# Tuning a minibinder against an AAA family ATPase

The starting design is a helical, 65-residue minibinder that lays its fourth helix against an AAA family ATPase from Actinomycetes, with its third helix alongside.

Target sequence, possibly one domain of the protein: MIVLSGRPGTGKTTIAREIARRLGACYLRVDAAETALARVGVEVGVGGYAVVHELAVSNLLLGSTVVVDAVNPVAEARASWRDAADRAEARLVNVETALPDPEEHRRRVESRTADIPGHVVPSWEDVEHGEWQPWDVQRDGDRLLVDTTDTASATAQVLDALRAGASPATTSGAGAPPSCSPARKA

Starting design: VLTDEEEDRFLLVENPELFRGHPRLGRMAAAHAAVRAAYGGDSGSPLVRFQRRLFRRAFRRYEAQ

Modelled complex:
Amino acid sequence: MIVLSGRPGTGKTTIAREIARRLGACYLRVDAAETALARVGVEVGVGGYAVVHELAVSNLLLGSTVVVDAVNPVAEARASWRDAADRAEARLVNVETALPDPEEHRRRVESRTADIPGHVVPSWEDVEHGEWQPWDVQRDGDRLLVDTTDTASATAQVLDALRAGASPATTSGAGAPPSCSPARKA
Amino acid sequence: VLTDEEEDRFLLVENPELFRGHPRLGRMAAAHAAVRAAYGGDSGSPLVRFQRRLFRRAFRRYEAQ
């Protein structure tokens, strides 16, 4: 399971869609689930996260690769995807998108239009005052931090990292490189 | 003075009806009860803890008025 986390306007959705397209993965977007819940008059809260969590687990159990697109602003949100991956016995890959230039970040937020019917895109004020806990590796687990100044370069960086993390599946034990992943140990 | 955890317990577990008439806080308290019932009755579930954090943020904004 590949989880894209980041503040609104950092290019997260653009990267997540391209990764999903390249991998033939199941693409799940929390904003889409939240918008649908709101349009039918259901209180959103964590409802969009809960919907995507269960869909992700179902698809992972079928052997599909899943790409999750969510803000994940706090440790509790990030922990929920680790819980989903554990339930499905799937690997979790975290990607955090960041846009270091505040003027470029503001420009991207202010130039956005809704791509989902009924979706309310956040204002710059909403993004600026929105909660974002800094990522903490001991609390949240490892992640690939990508600078999204050039979205195409950021996408290539994520794809290269995903290929580098894949184990050769040609034959058991013969010519296989050693596992570099510490993930099975505490 | 209550800790955040003690306050969440007071507002969401012990007295969920306190905000029943409030347009936003009442719905969020009801959503917490639903998520808690669906994902476990203790504070261990990440989605239950996430719902509590969302409620606490909304409640702090309400108090500041």

On binder helix 4, F50 nestles among target V46, Y49, V74, E76 and A77. Binder P46 and L47 lean on nearby target helices, while R53 and R57 form salt bridges to target glutamates. From helix 3, R27 meets target E43, V35 meets target V46, and Y39 hydrogen-bonds to target E54.

All structures and effects here are computed rather than measured, with each effect coming from a comparison of scores for predicted interfaces. Each design is made from the best so far, called the incumbent, and judged against it.

## Design 1

Q: On helix 3, A31 only grazes target E43, and on helix 4, A58 has no steady contact. What does A31->L/A58->M do?

A: It scores above the start and becomes the incumbent. L31 rests against target E43, while M58 finds no partner. Binder R24 gains a salt bridge to target E43 and M28 reaches target G45, though Y39 loses its hydrogen bond. Leucine may seat helix 3 better against this target loop, but neither mutation is tested alone.

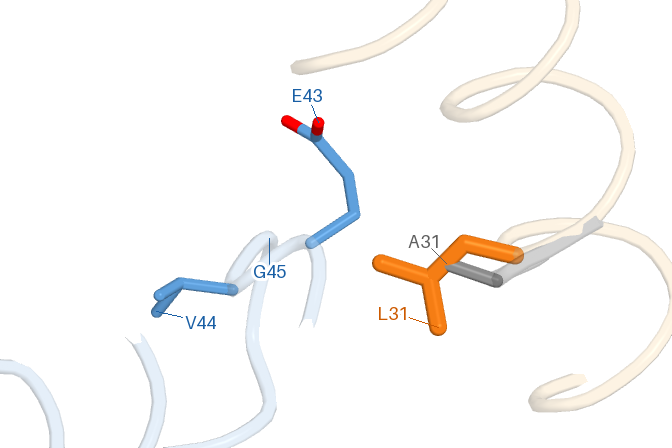
A31->L beside target E43, V44 and G45, with the old side chain gray, the new one orange and target residues blue. These views use one predicted model apiece and draw its polar contacts as dashes; a bond that most other predictions lack is treated as absent in the text.

## Design 2

Q: L31 touches target E43, while R57 pairs with target E131 and hydrogen-bonds to the backbone of target H129. How does L31->Y/R57->M fare?

A: The predicted effect is negative. Y31 spreads along the loop, hydrogen-bonding to the backbones of target V44 and G47, but R27 stops packing against target E43. M57 touches target E131 without either of arginine's polar bonds. These losses may outweigh what tyrosine adds.

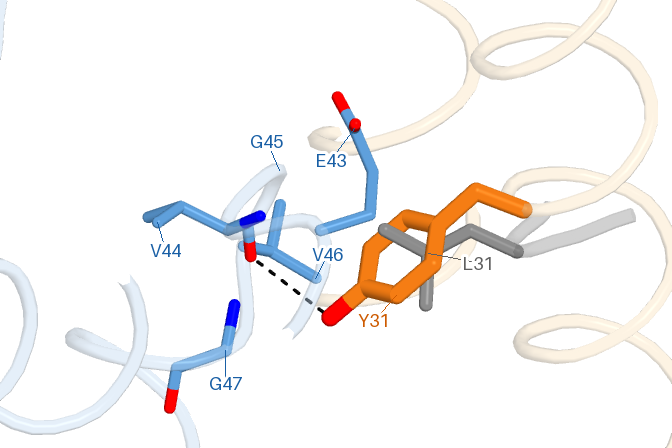
L31->Y beside target residues E43 through G47.

## Design 3

Q: R27 forms a salt bridge with target E43, and F50 fills the patch around target V46, Y49 and V74. What follows from R27->H/F50->V?

A: The design scores far below the incumbent and cannot be placed reliably on the target. Valine is probably too small to replace the ring, and histidine is a poor substitute for a long, charged side chain.

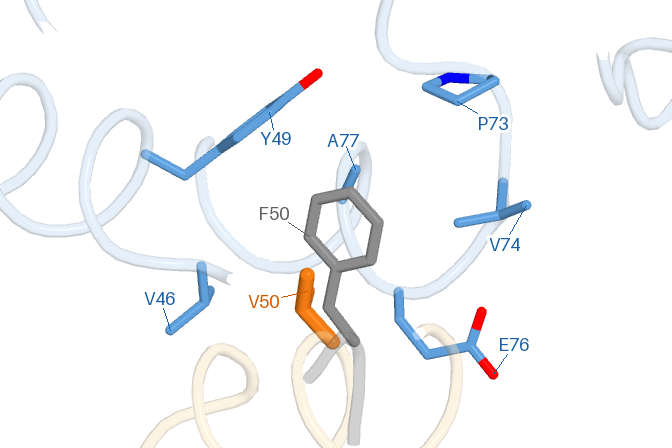
F50->V among target V46, Y49, V74, E76 and A77.

## Design 4

Q: Y39 skims target A50 and E54, P46 sits against target A79, S80 and D83, and R57 bonds to target H129 and E131. What about Y39->I/P46->Q/R57->N?

A: It is far inferior by the score. I39 has no lasting contact, Q46 misses target D83, and N57 offers target E131 a hydrogen bond in place of a salt bridge. The lost charge may matter, as may the loss of proline, which suits the start of a helix.

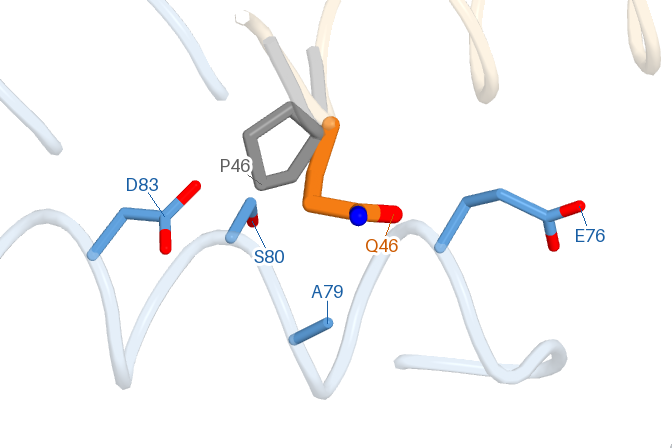
P46->Q near target E76, A79, S80 and D83.

## Design 5

Q: Y39 lies at the interface's edge, F50 occupies its centre, and Q51 hydrogen-bonds to the backbone of target V46. How does Y39->N/F50->L/Q51->Y compare?

A: The predicted effect is strongly negative, and the binder's position becomes uncertain. Shrinking the central side chain while replacing its hydrogen-bonding neighbour with a bulky ring plausibly spoils the fit around target V46.

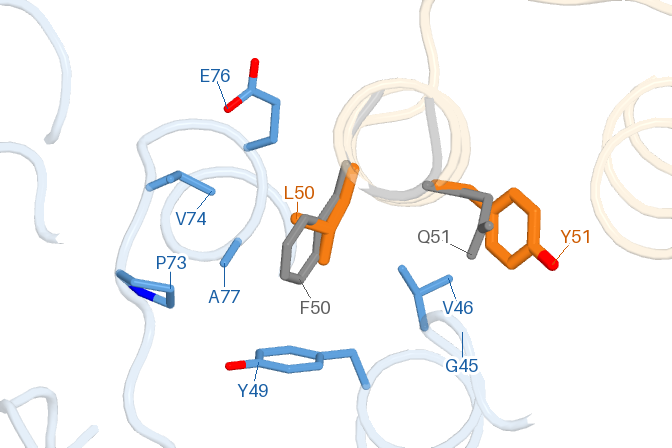
F50->L/Q51->Y with target G45, V46, Y49, V74 and E76.

## Design 6

Q: S45, in the loop before helix 4, makes no steady target contact. What happens with S45->R?

A: This design is superior by the score and takes over as incumbent. R45 forms a salt bridge with target D83, probably because arginine brings the reach and charge that serine lacks. Binder L47 trades target S80 for target V46. The gain comes even though L31 eases away from target E43 and R57 loses its bond to target H129.

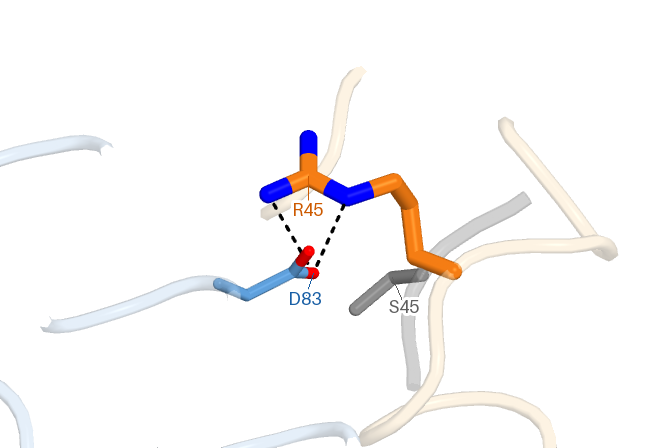
S45->R beside target D83.

## Design 7

Q: R27 pairs with target E43, L31 brushes the same loop, and F50 lies among target V46, Y49 and V74. What comes of R27->F/L31->I/F50->N?

A: It falls far below the incumbent, with no dependable arrangement of the complex. Small, polar asparagine seems ill suited to this largely nonpolar patch, although removing the charge at binder position 27 could also contribute.

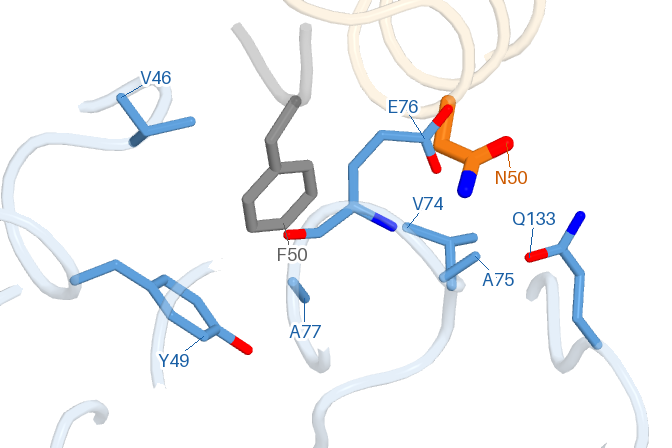
F50->N laid onto the earlier pose, near target V46, Y49, V74 and E76.

## Design 8

Q: M28 lies against target E43 and G45, and L31 lightly touches that loop. What is the effect of M28->E/L31->Q?

A: The predicted effect is large and negative, and no trustworthy placement emerges. Both mutations make nonpolar side chains polar, and glutamate would probably be repelled by target E43.

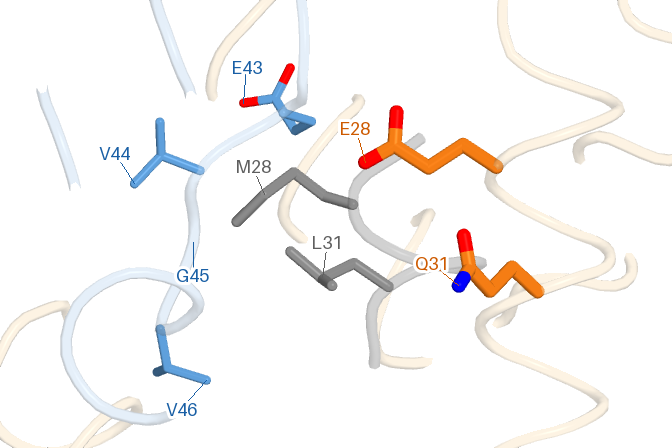
M28->E/L31->Q laid onto the earlier pose, beside target E43 through V46.

## Design 9

Q: R24 makes a salt bridge to target E43, L31 grazes that loop, and L47 contacts target V46, A50 and H53. Where does R24->E/L31->F/L47->A land?

A: It scores far below the incumbent, and its docking is unresolved. Charge reversal near target E43 and the loss of leucine's bulk are both plausible causes. The role of phenylalanine cannot be separated from theirs.

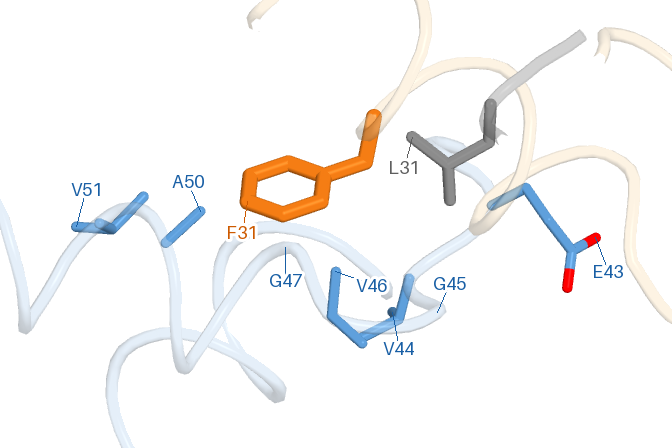
L31->F laid onto the earlier pose, near target E43 through G47, A50 and V51.

## Design 10

Q: R9, on helix 1, has no steady contact with the target. Does R9->E matter?

A: By the score, the design is far inferior. E9 also stays clear of the target, yet R24 loses its salt bridge to target E43, while L31 regains contact there. Local contacts offer no explanation. Reversing the charge may disturb the binder's fold or make it less suited to an acidic surface.

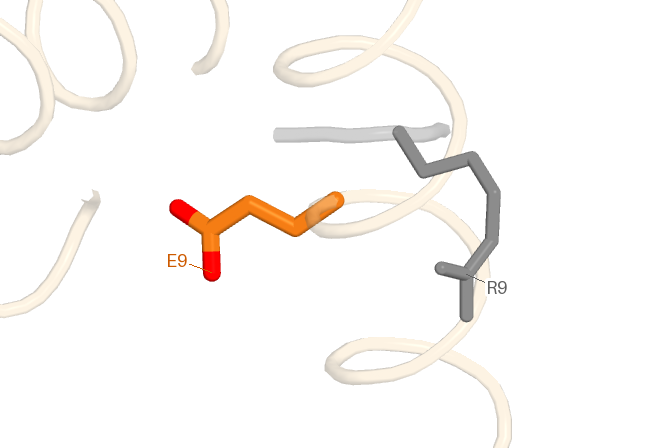
R9->E with the old binder laid onto the new pose and no target residue close enough to draw.

## Design 11

Q: P46 meets target A79, S80 and D83, L47 meets target V46, A50 and H53, and R57 pairs with target E131. What does P46->A/L47->A/R57->A yield?

A: A strongly negative predicted effect follows, and the binder has no reliable seat. Alanines probably strip away packing at the start of helix 4 and a salt bridge farther along, with each mutation's share unknown.

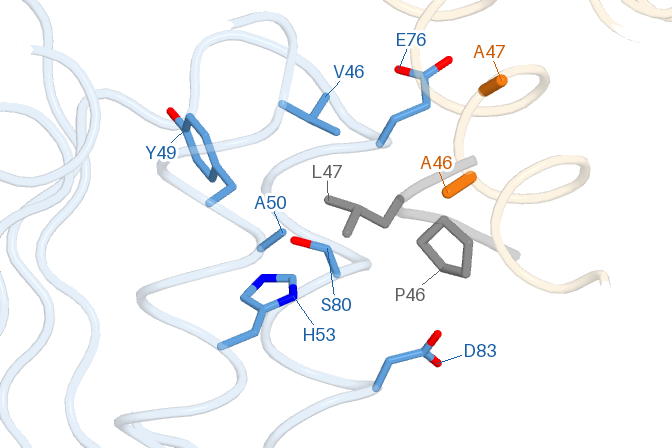
P46->A/L47->A laid onto the earlier pose, near target V46, A50, H53, S80 and D83.

## Design 12

Q: H32 sits on helix 3 without a regular target partner. How does H32->M do?

A: It scores below the incumbent. M32 makes no steady contact either, so the interface does not explain the drop. Histidine may help the binder hold its own shape.

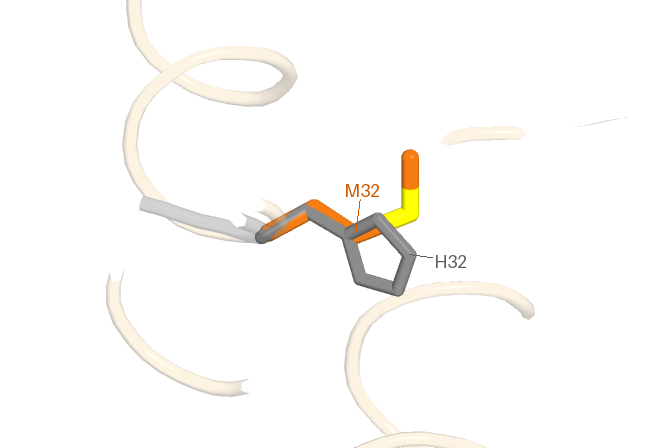
H32->M, with no target residue close enough to draw.

## Design 13

Q: R27 and R57 pair with target E43 and E131 respectively, and L47 rests on target V46, A50 and H53. What results from R27->H/L47->E/R57->A?

A: The result is far inferior by the score, with geometry too uncertain to read. Losing both arginines while putting a charge into a mostly nonpolar contact is a likely explanation.

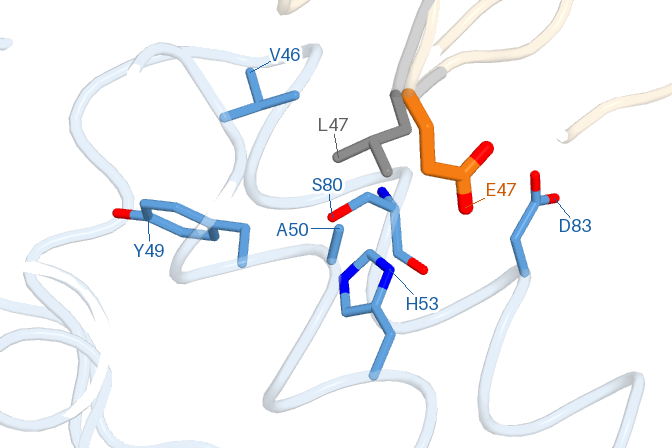
L47->E laid onto the earlier pose, near target V46, Y49, A50 and H53.

## Design 14

Q: L12 on helix 1 has no steady contact, M28 touches target E43 and G45, and F50 spans the central patch, including target V74. How does L12->V/M28->E/F50->L score?

A: It scores far below the incumbent. V12 remains out of contact, E28 sits near the like charge of target E43, and R24 loses its salt bridge there. L50 keeps most of the patch but misses target V74. Repulsion and poorer filling may both contribute.

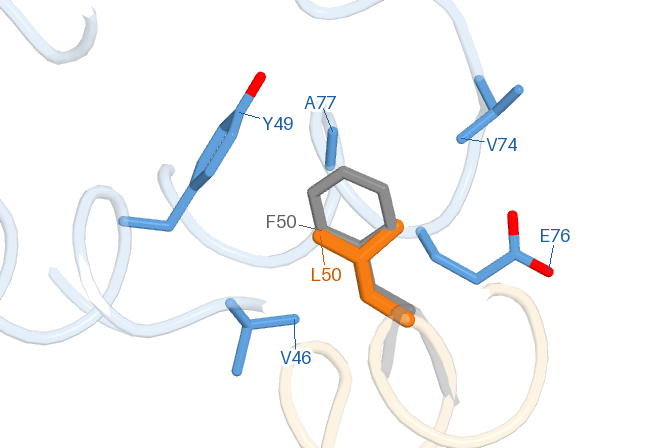
F50->L among target V46, Y49, V74, E76 and A77.

## Design 15

Q: R45 pairs with target D83, and P46 lies against target A79, S80 and D83. What does R45->H/P46->R bring?

A: The predicted effect is strongly negative. H45 has no steady partner, and R46 takes over the salt bridge to target D83. Farther off, R57 gains contacts with target H129 and G130, but R24 and M28 let go of target E43. Moving the arginine and removing proline may shift the whole binder.

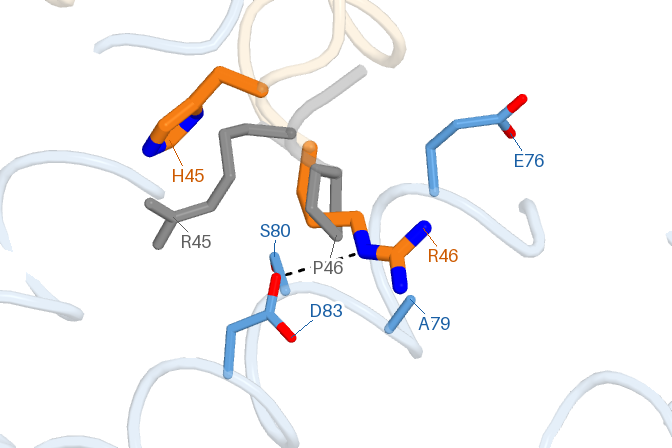
R45->H/P46->R near target E76, A79, S80 and D83.

## Design 16

Q: G21 on helix 2, G44 in a loop and E63 on helix 4 all lack steady target contacts. What happens with G21->A/G44->S/E63->A?

A: The design scores above the incumbent and replaces it. None of the new residues engages the target, and V35 loses contact with target V46, so contacts do not account for the gain. Replacing glycines may stiffen the binder, and removing a negative charge may suit the acidic site.

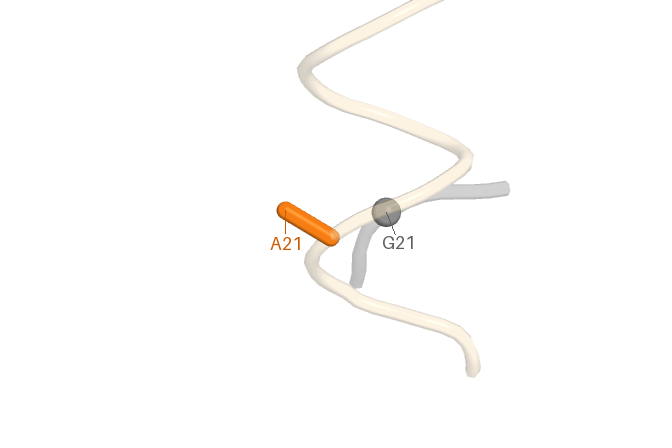
G21->A with the old binder laid onto the new pose and no target residue close enough to draw.

## The final design and what the target wants

Design 16 is the best overall, carrying G21->A/A31->L/G44->S/S45->R/A58->M/E63->A. It scores far above the start, and its interface is predicted with confidence.

Final sequence: VLTDEEEDRFLLVENPELFRAHPRLGRMAALHAAVRAAYGGDSSRPLVRFQRRLFRRMFRRYAAQ

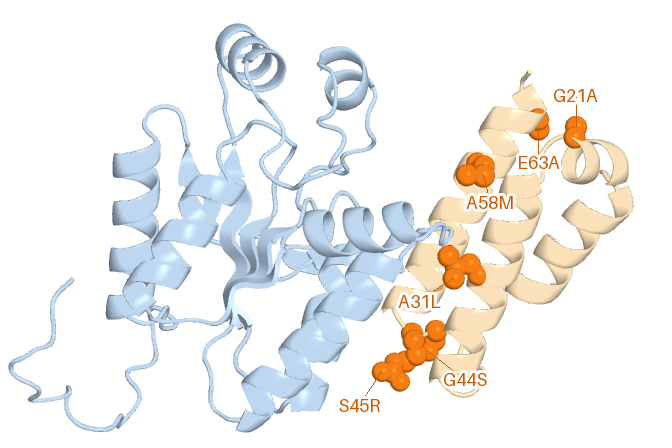
The final complex, with the target pale blue, the binder pale orange and side chains that differ from the start as orange spheres.

The predictions favor a nonpolar core on helix 4: aromatic F50 against target V46, Y49 and V74, flanked by compact P46 and the leucines L47 and L54. Beside it, Q51 hydrogen-bonds to the backbone of target V46. Every design altering binder position 46, 47 or 50 scores far lower, though always with other mutations present.

Around that core, they favor long, positive side chains facing the target's acids: R24 and R27 for target E43, R45 for target D83, R53 for target E76 and E131, and R57 for target E131. Of these, only R45 is supported by a single mutation. Nonpolar M28 adds cover over the loop at target E43 and G45.

The predictions disfavor shrinking the core or making it polar, placing glutamate near target E43, and giving up the arginines. Residues away from the target also deserve care, since R9->E and H32->M each lower the score on their own.